Client: The target is superoxide dismutase, with this sequence: MSEKTIEELLIEHQDNPAVRNNGGGFWNHCLFWDTLASKPTTPSNELLSTINDTFGSLDGLKDEIKSSALKRFGSGWAWLCVSSGSLSVCSTPNQDNPLMTGDGIPILGVDVWEHAYYKKFGPARGDYIDSWWNVINWEKVSEIFDKSNF

The starting minibinder is: PSAVEEIVERGKKVFRMLMEGKSGGLREEVFDLMSEFDDIAPGLNLTERLLAWLLLQSLVDYVEGRKPKEVLREEAEATIREIDEYFSQ

Predicted structure:
């Protein structure tokens, strides 16, 4: 484990004004990039059980995140978060994230800035989100979920 | 050159053109660069991700009107110095 954490890297580069202004956005994007997969994956049994308890089903979670993402006026993110052993869905504007707002520890997020989806999907944010479900690294999401209960 | 180096060099070119007062087609080029970067970023180490993404995000913020030109200059010049140090030949 010789690799720096995101936070350590941001501190190391903090003299760069771009880091001070955009470090939160980098954190959001690293979570996003790290939770993508080239092949379908499934949540761990514990994560899936918690999803079922909270949202009724995995499809119920997908509907909640999609609804939250579509309601986000302008640029931002929609999130699945852990707070006190419970799951919740929220959204944040611009490059804000749930750690900054106190809404919980994000374990999954979808970038709904226009540049994330407009080239391929045009204005159809919903179609982008529908496609994104197929490329989630649920093994990584489950790992983050397990660590976030500390 | 690697895919991240090609994206960074295109980003530097866009930065120089914006500083010269050019604007035609550059918003679309910046969006193309960020989209292409999203495709390769999962395979990059954290330093490559940071330096390339910082340059591209500074460009995005400027072409979308969230930052004035002098903020773009300050951010991008600092980031390009770090890019040049990191990717030096």
């Amino acid at each position: 484990m010789s690799e720096k954490t995101i936070e350590e890297l941001l501190i190391e580069h903090q003299d760069n004004p771009a880091v001070r202004n955009n470090g939160g956005g980098f954190w959001n994007h690293c979570l996003f990039w790290d939770t993508l997969a080239s092949k379908p994956t499934t949540p761990s049994n514990e994560l899936l059980s918690t999803i079922n308890d909270t949202f009724g089903s995995l499809d119920g979670l997908k509907d909640e995140i999609k609804s939250s993402a579509l309601k986000r006026f302008g640029s931002g993110w929609a999130w699945l978060c852990v707070s006190s052993g419970s799951l919740s869905v929220c959204s944040t504007p611009n490059q804000d994230n749930p750690l900054m707002t106190g809404d919980g520890i994000p374990i999954l997020g979808v970038d709904v800035w226009e540049h994330a989806y407009y080239k391929k999907f045009g204005p159809a944010r919903g179609d982008y989100i529908d496609s994104w479900w197929n490329v989630i690294n649920w093994e990584k999401v489950s790992e983050i979920f397990d660590k976030s209960n500390f | 050159p690697s895919a991240v180096e090609e994206i960074v060099e295109r980003g530097k070119k866009v930065f120089r053109m914006l500083m010269e007062g050019k604007s035609g087609g550059l918003r679309e080029e910046v969006f193309d660069l960020m989209s292409e970067f999203d495709d390769i970023a999962p395979g990059l180490n954290l330093t490559e991700r940071l330096l390339a993404w910082l340059l591209l995000q500074s460009l995005v913020d400027y072409v979308e009107g969230r930052k004035p030109k002098e903020v773009l200059r300050e951010e991008a010049e600092a980031t390009i110095r770090e890019i040049d140090e990191y990717f030096s030949q």

Consultant: Every structure and outcome here is a computed prediction, not a laboratory measurement.

Client: The binder's Trp53 lies against the target's Asn22, Gly25, Phe26, His29 and Trp33, while its Ser58 grazes Ala18 and Asn22. How does binding shift, if at all, with W53F+S58D?

Consultant: It shifts downward in the prediction. Phe53 loses the target's Asn22 and Trp33, and Asp58 only skims Asn22. The smaller ring or the poorly partnered charge could be responsible. The starting sequence remains the working design.

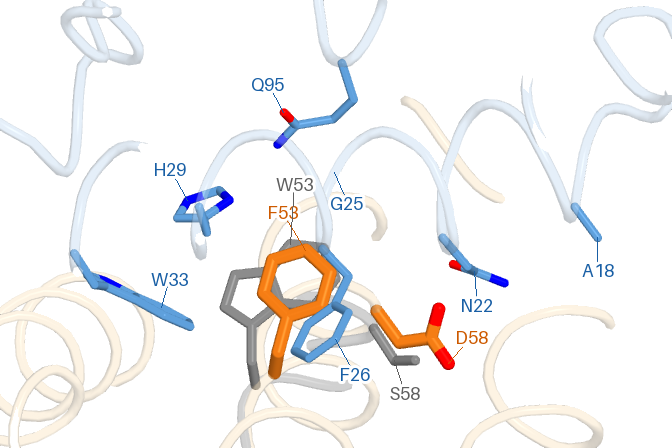
W53F+S58D near the target's Asn22, Phe26, His29 and Trp33, with old side chains gray, new ones orange and target residues blue. The close-ups each come from a single predicted structure, whose polar contacts are dashed; a bond that most other predictions lack is treated as absent in the text.

Client: The binder's Asp38 hydrogen-bonds to the target's Trp33 but sits near its like-charged Asp111; binder Thr79 bonds to target Asn16. Should D38W+T79S be avoided?

Consultant: Yes, predicted binding drops. Ser79 keeps its bond, and Trp38 spreads over the target's His29, Phe32, Trp33, Asp111, His115 and Ala116. That extra surface may not repay the lost hydrogen bond to Trp33.

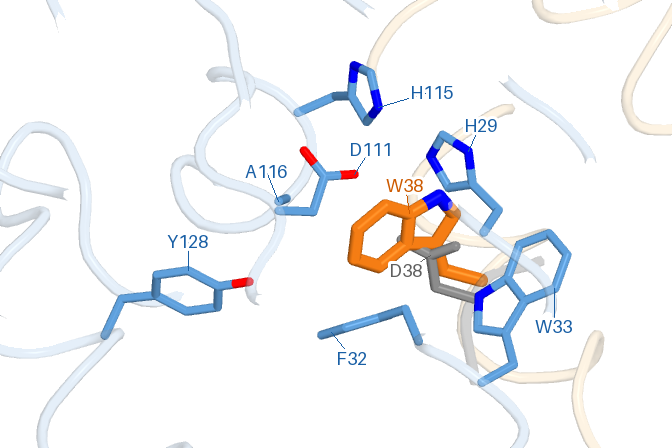
D38W with the target's His29, Phe32, Trp33, Asp111 and His115.

Client: The binder's Arg49 rests on the target's Phe26 and Trp33 and forms a salt bridge with Asp34. Binder Leu50 contacts target Leu9, His13 and Phe26. Is R49Y+L50S a help, a hindrance or neither?

Consultant: A large predicted hindrance. Tyr49 meets the target's His29 and Trp33 without the salt bridge, and Ser50 reaches only Phe26. Losing a charge pair and nonpolar cover together probably explains it.

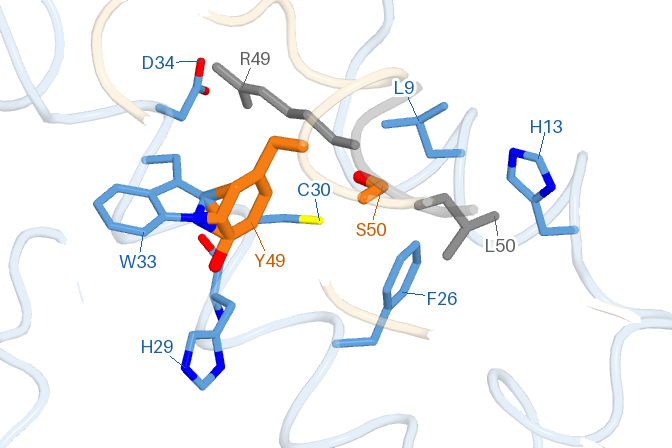
R49Y+L50S with the target's Leu9, His13, Phe26, Trp33 and Asp34.

Client: The binder's Met17 has no lasting target contact, and its Phe31 leans on the target's Glu114 and His115. Weaker or stronger with M17E+F31L?

Consultant: Stronger, as modelled, so this becomes the working design. Glu17 stays off the target and Leu31 keeps the same partners. The contacts don't explain the gain.

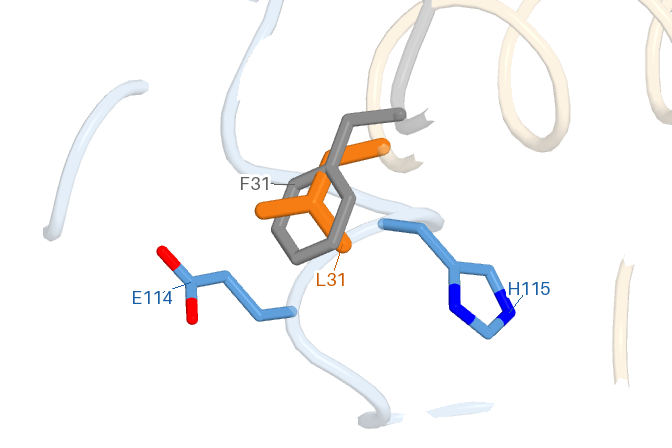
F31L beside the target's Glu114 and His115.

Client: The binder's Arg49 still pairs with the target's Asp34, and its Val71 brushes target Asn21. Does R49M+V71W improve the fit?

Consultant: No, computed binding worsens. Trp71 settles on the target's Asn21, and Met49 retains Phe26 and Trp33 but cannot pair with Asp34. As with tyrosine, the missing charge is a plausible cause.

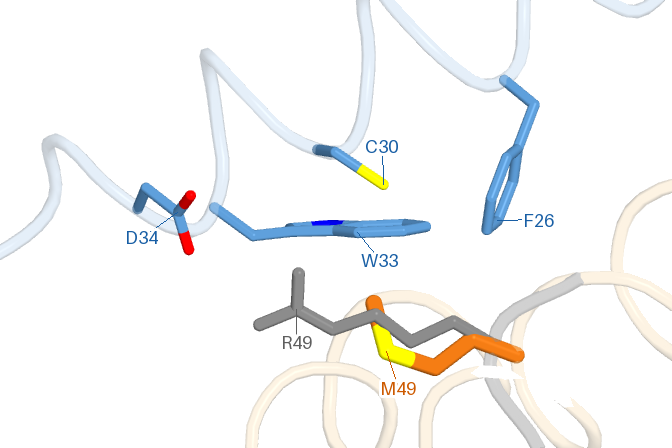
R49M with the target's Phe26, Trp33 and Asp34.

Client: The binder's Thr79 hydrogen-bonds to the target's Asn16, and its Glu82 to both His13 and Asn16. Which way does T79L+E82S move binding?

Consultant: Downward, the prediction says. Leu79 meets the target's Ala18 instead, and Ser82 hardly reaches Asn16. Those hydrogen bonds disappear, suggesting that this polar patch needs polar partners with enough reach.

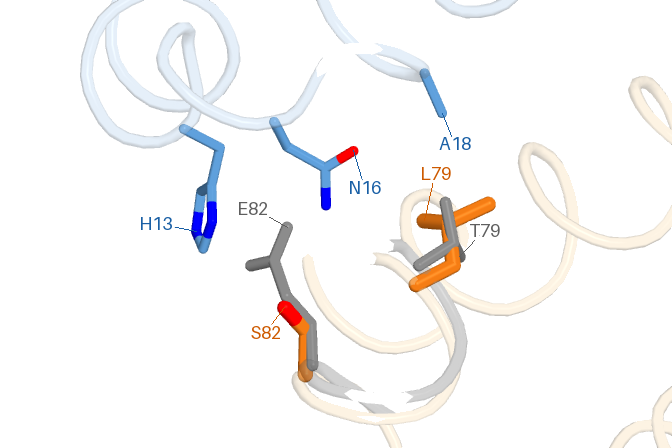
T79L+E82S with the target's His13, Asn16 and Ala18.

Client: The binder's Arg66, in a loop, lies on the target's Trp113, and its Val71 is just within reach of target Asn21. Is R66E+V71E one to avoid?

Consultant: Yes, binding is expected to fall. Glu66 leaves the target and Glu71 adds little. Arginine's flat, positive end suits an aromatic ring, which may be what is missed.

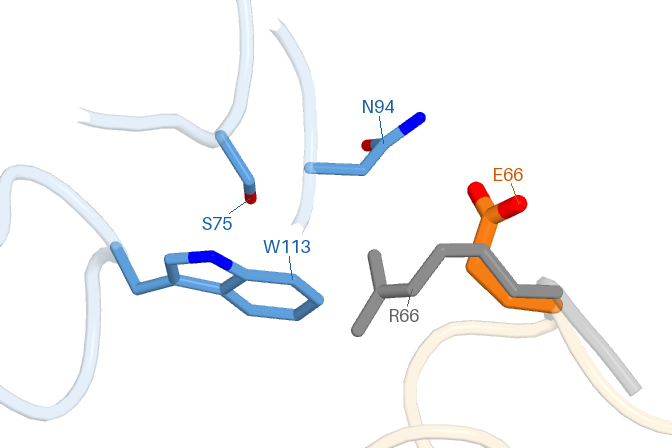
R66E near the target's Ser75, Asn94 and Trp113.

Client: The binder's Phe37 touches the target's Trp33, and its Leu46 touches target Ile6. What is your verdict on F37W+L46K?

Consultant: A major hindrance in the model. Trp37 adds the target's His29, and Lys46 trades Ile6 for a bond to the Lys4 backbone. Binder Asp38 loses its bond to Trp33. Crowding there, or charge replacing a nonpolar contact, could be to blame.

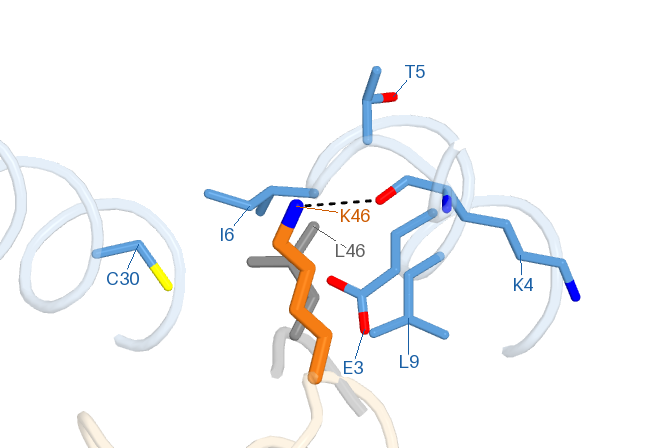
L46K with the target's Lys4, Ile6 and Leu9.

Client: With binder Arg66 on the target's Trp113 and binder Glu82 bonded to its His13 and Asn16, is R66E+E82D weaker or stronger?

Consultant: Weaker, by prediction. Asp82 preserves the hydrogen bonds, while Glu66 again loses the target, so suspicion falls on position 66.

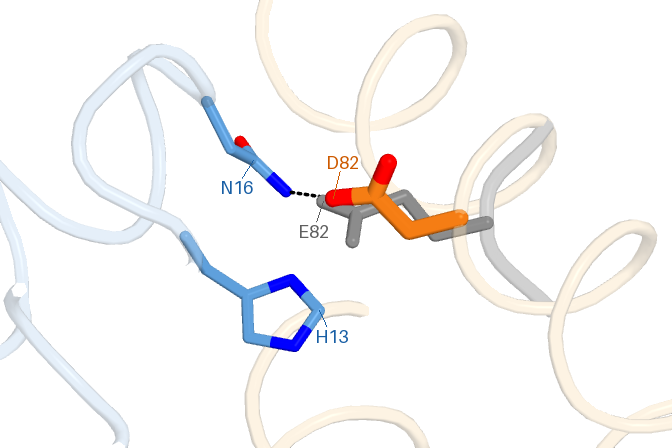
E82D with the target's His13 and Asn16.

Client: In the working design, Leu31 contacts the target's Glu114 and His115, and Val60 contacts its Trp113. Does L31F+V60I improve complementarity?

Consultant: No, modelled binding worsens. Phe31 has the same partners, while Ile60 moves to the target's His115. This fits a preference for leucine at 31, though neither variant changes that position alone.

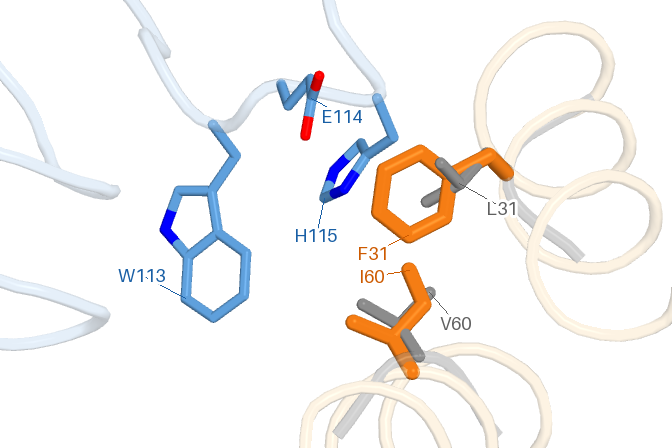
L31F+V60I with the target's Trp113, Glu114 and His115.

Client: The binder's Phe37 sits on the target's Trp33. Its Trp53 spans target Asn22, Gly25, Phe26, His29 and Trp33, now hydrogen-bonding to His29. How does binding respond to F37L+W53F?

Consultant: Predicted binding rises, and both edits join the working design. Leu37 holds the target's Trp33, and Phe53 keeps everything except Asn22 and the hydrogen bond. Smaller side chains may fit together better around Trp33. The earlier loss with W53F may therefore reflect Asp58 or the different neighbors.

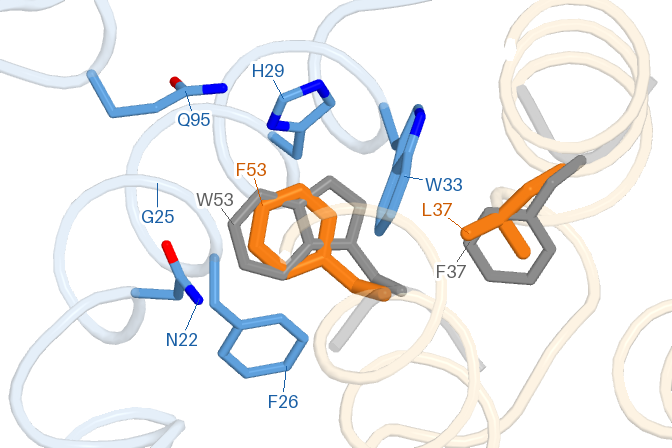
F37L+W53F with the target's Gly25, Phe26, His29 and Trp33.

Client: The binder's Leu50 covers the target's Leu9, His13 and Phe26, and its Ala78 touches target Pro17. Should I avoid L50Y+A78T?

Consultant: Not necessarily; it is about neutral in the prediction, and the working design stays. Tyr50 adds the target's Leu10 and Val19 and bonds to His13 and Asn16, while Thr78 adds Asn16. The richer contacts bring no clear gain.

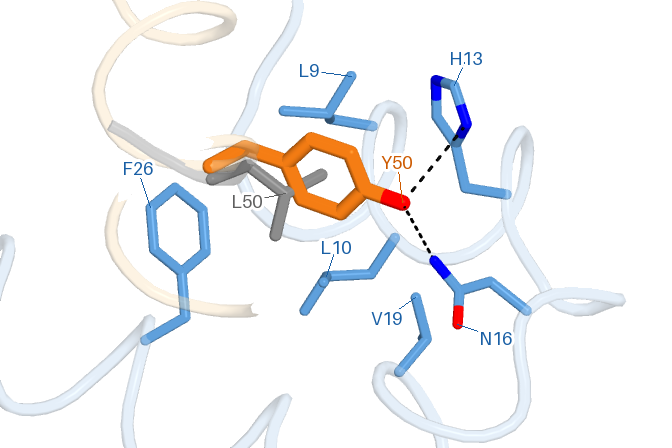
L50Y with the target's Leu9, Leu10, His13, Asn16, Val19 and Phe26.

Client: Next to that same Leu50, the binder's Leu54 rests on the target's Ala18 and Val19. Does L50N+L54V help or hinder?

Consultant: Neither, really, as computed, so it isn't carried forward. Asn50 keeps the target's Leu9 and Phe26, and Val54 adds Asn22. Position 50 seems tolerant, which points toward Arg49's replacement in the R49Y+L50S loss.

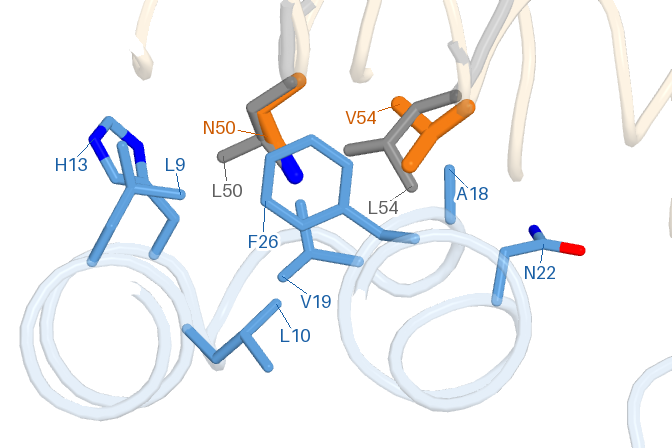
L50N+L54V with the target's Leu9, Ala18, Val19, Asn22 and Phe26.

Client: The binder's Ser58 grazes the target's Ala18 and Asn22, and its Val60 touches target Trp113. Stronger or weaker with S58T+V60E?

Consultant: Stronger in the model, making this the working design. Thr58 has no stable target contact, but Glu60 lies along the target's Trp113 and His115 and hydrogen-bonds to the histidine. Binder Lys67 and Glu75 also gain bonds to target Asn22. These polar links plausibly supply the gain.

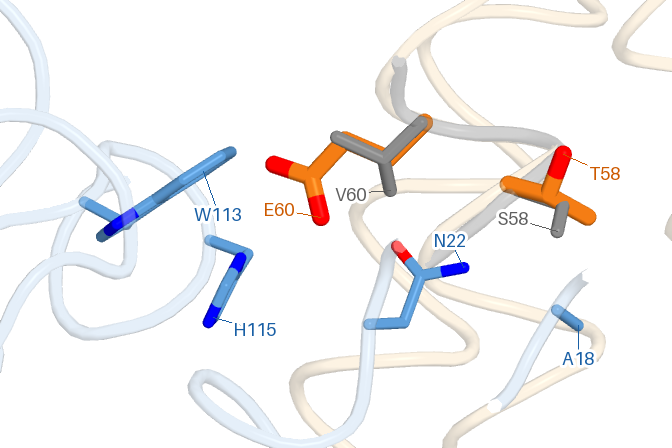
S58T+V60E with the target's Ala18, Asn22, Trp113 and His115.

Client: The binder's Ser35 skims the target's His115 and Lys119, and its Phe53 covers target Gly25, Phe26, His29 and Trp33. Does S35R+F53K make a better fit?

Consultant: No, predicted binding worsens sharply. Arg35 brings positive charge up against the target's Lys119. Lys53 bonds to His29 but puts a charge among aromatic rings. Repulsion and the cost of burying charge may both contribute.

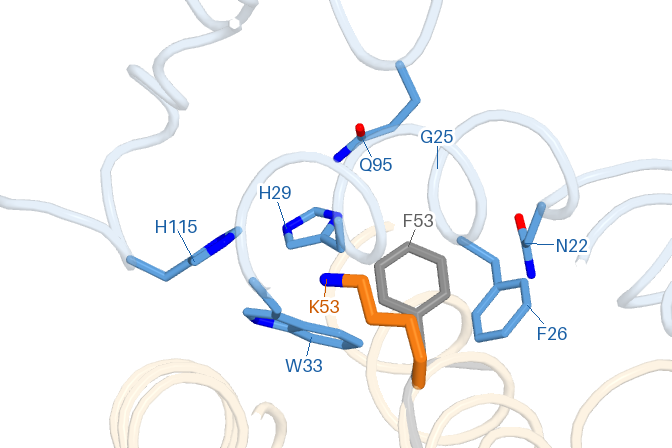
F53K with the target's Gly25, Phe26, His29 and Trp33.

Client: The binder's Glu28 just reaches the target's Tyr118, and its Ala41 sits against target Trp33. What shift comes with E28M+A41L?

Consultant: A steep downward one, as modelled. Met28 rests on the target's Tyr118 and Leu41 on Trp33, but binder Leu37 and Arg49 lose that tryptophan. The larger residue at 41 may push its neighbors away.

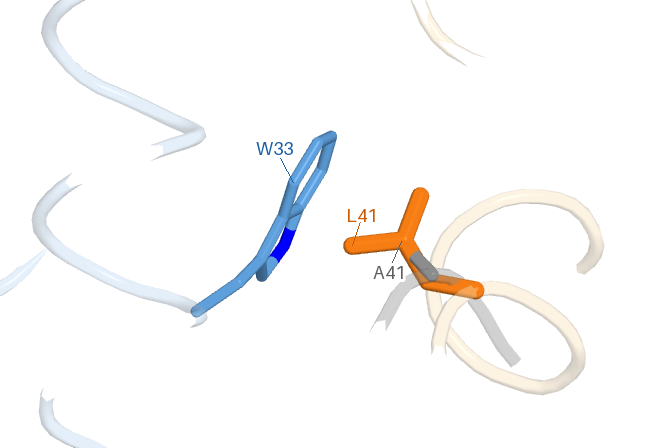
A41L beside the target's Trp33.

Client: The binder's Asp61 brushes the target's Asn22 and Trp113, where binder Arg66 also lies. Is D61S+R66V best avoided?

Consultant: Yes, expected binding drops. Neither new residue holds the target. Every variant replacing Arg66 loses ground, which suggests its Trp113 contact matters, although each carries a second edit.

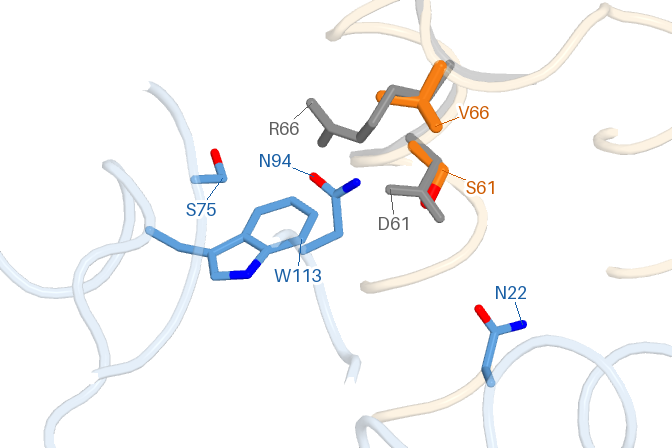
D61S+R66V with the target's Asn22 and Trp113.

Client: The binder's Ala41 touches the target's Trp33. Its Gln57 contacts target Asn22, Gln95 and Trp113, hydrogen-bonding to Gln95. Your verdict on A41E+Q57H?

Consultant: A severe predicted hindrance. His57 loses the bond and only grazes the target's His29, Gln95 and His115, while Glu41 sets a charge against Trp33. Either could be costly, and both larger residues at 41 accompany large losses.

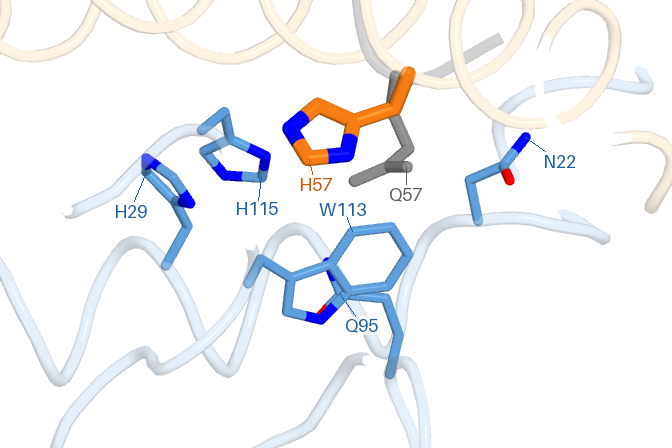
Q57H with the target's Asn22, His29, Gln95, Trp113 and His115.

Client: Which design comes out best overall?

Consultant: The working design with M17E+F31L+F37L+W53F+S58T+V60E, confidently modelled and predicted to bind far better than the start: PSAVEEIVERGKKVFRELMEGKSGGLREEVLDLMSELDDIAPGLNLTERLLAFLLLQTLEDYVEGRKPKEVLREEAEATIREIDEYFSQ

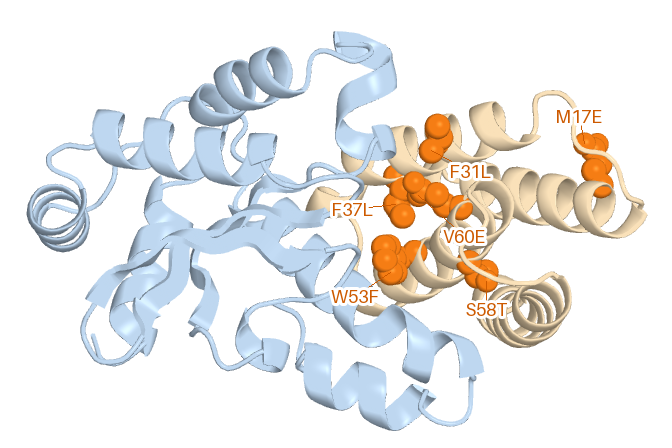
The final complex, with the target pale blue, the binder pale orange and side chains that differ from the start as orange spheres.

Client: What does this target want from a binder?

Consultant: The predictions favor compact nonpolar packing around the target's Phe26, His29 and Trp33: binder Phe53, Leu37 and a small Ala41. They also favor leucines at binder 31, against target Glu114 and His115, and at 46, against Ile6. Binder positions 50 and 54 appear more forgiving.

Around that core, they favor matched polar partners. Binder Arg49 pairs with target Asp34, Asp38 with Trp33, Gln57 with Gln95, Glu60 with His115, and Arg66 with Trp113. Binder Thr79 and Glu82 supply hydrogen bonds to the target's His13 and Asn16 patch.

They disfavor extra bulk at binder 37, 38 and 41, charge at 41, 46 and 53, positive charge at 35 near target Lys119, and replacing Arg49 or Arg66. Since the edits come in pairs, each preference is an inference, and added contacts alone do not guarantee better predicted binding.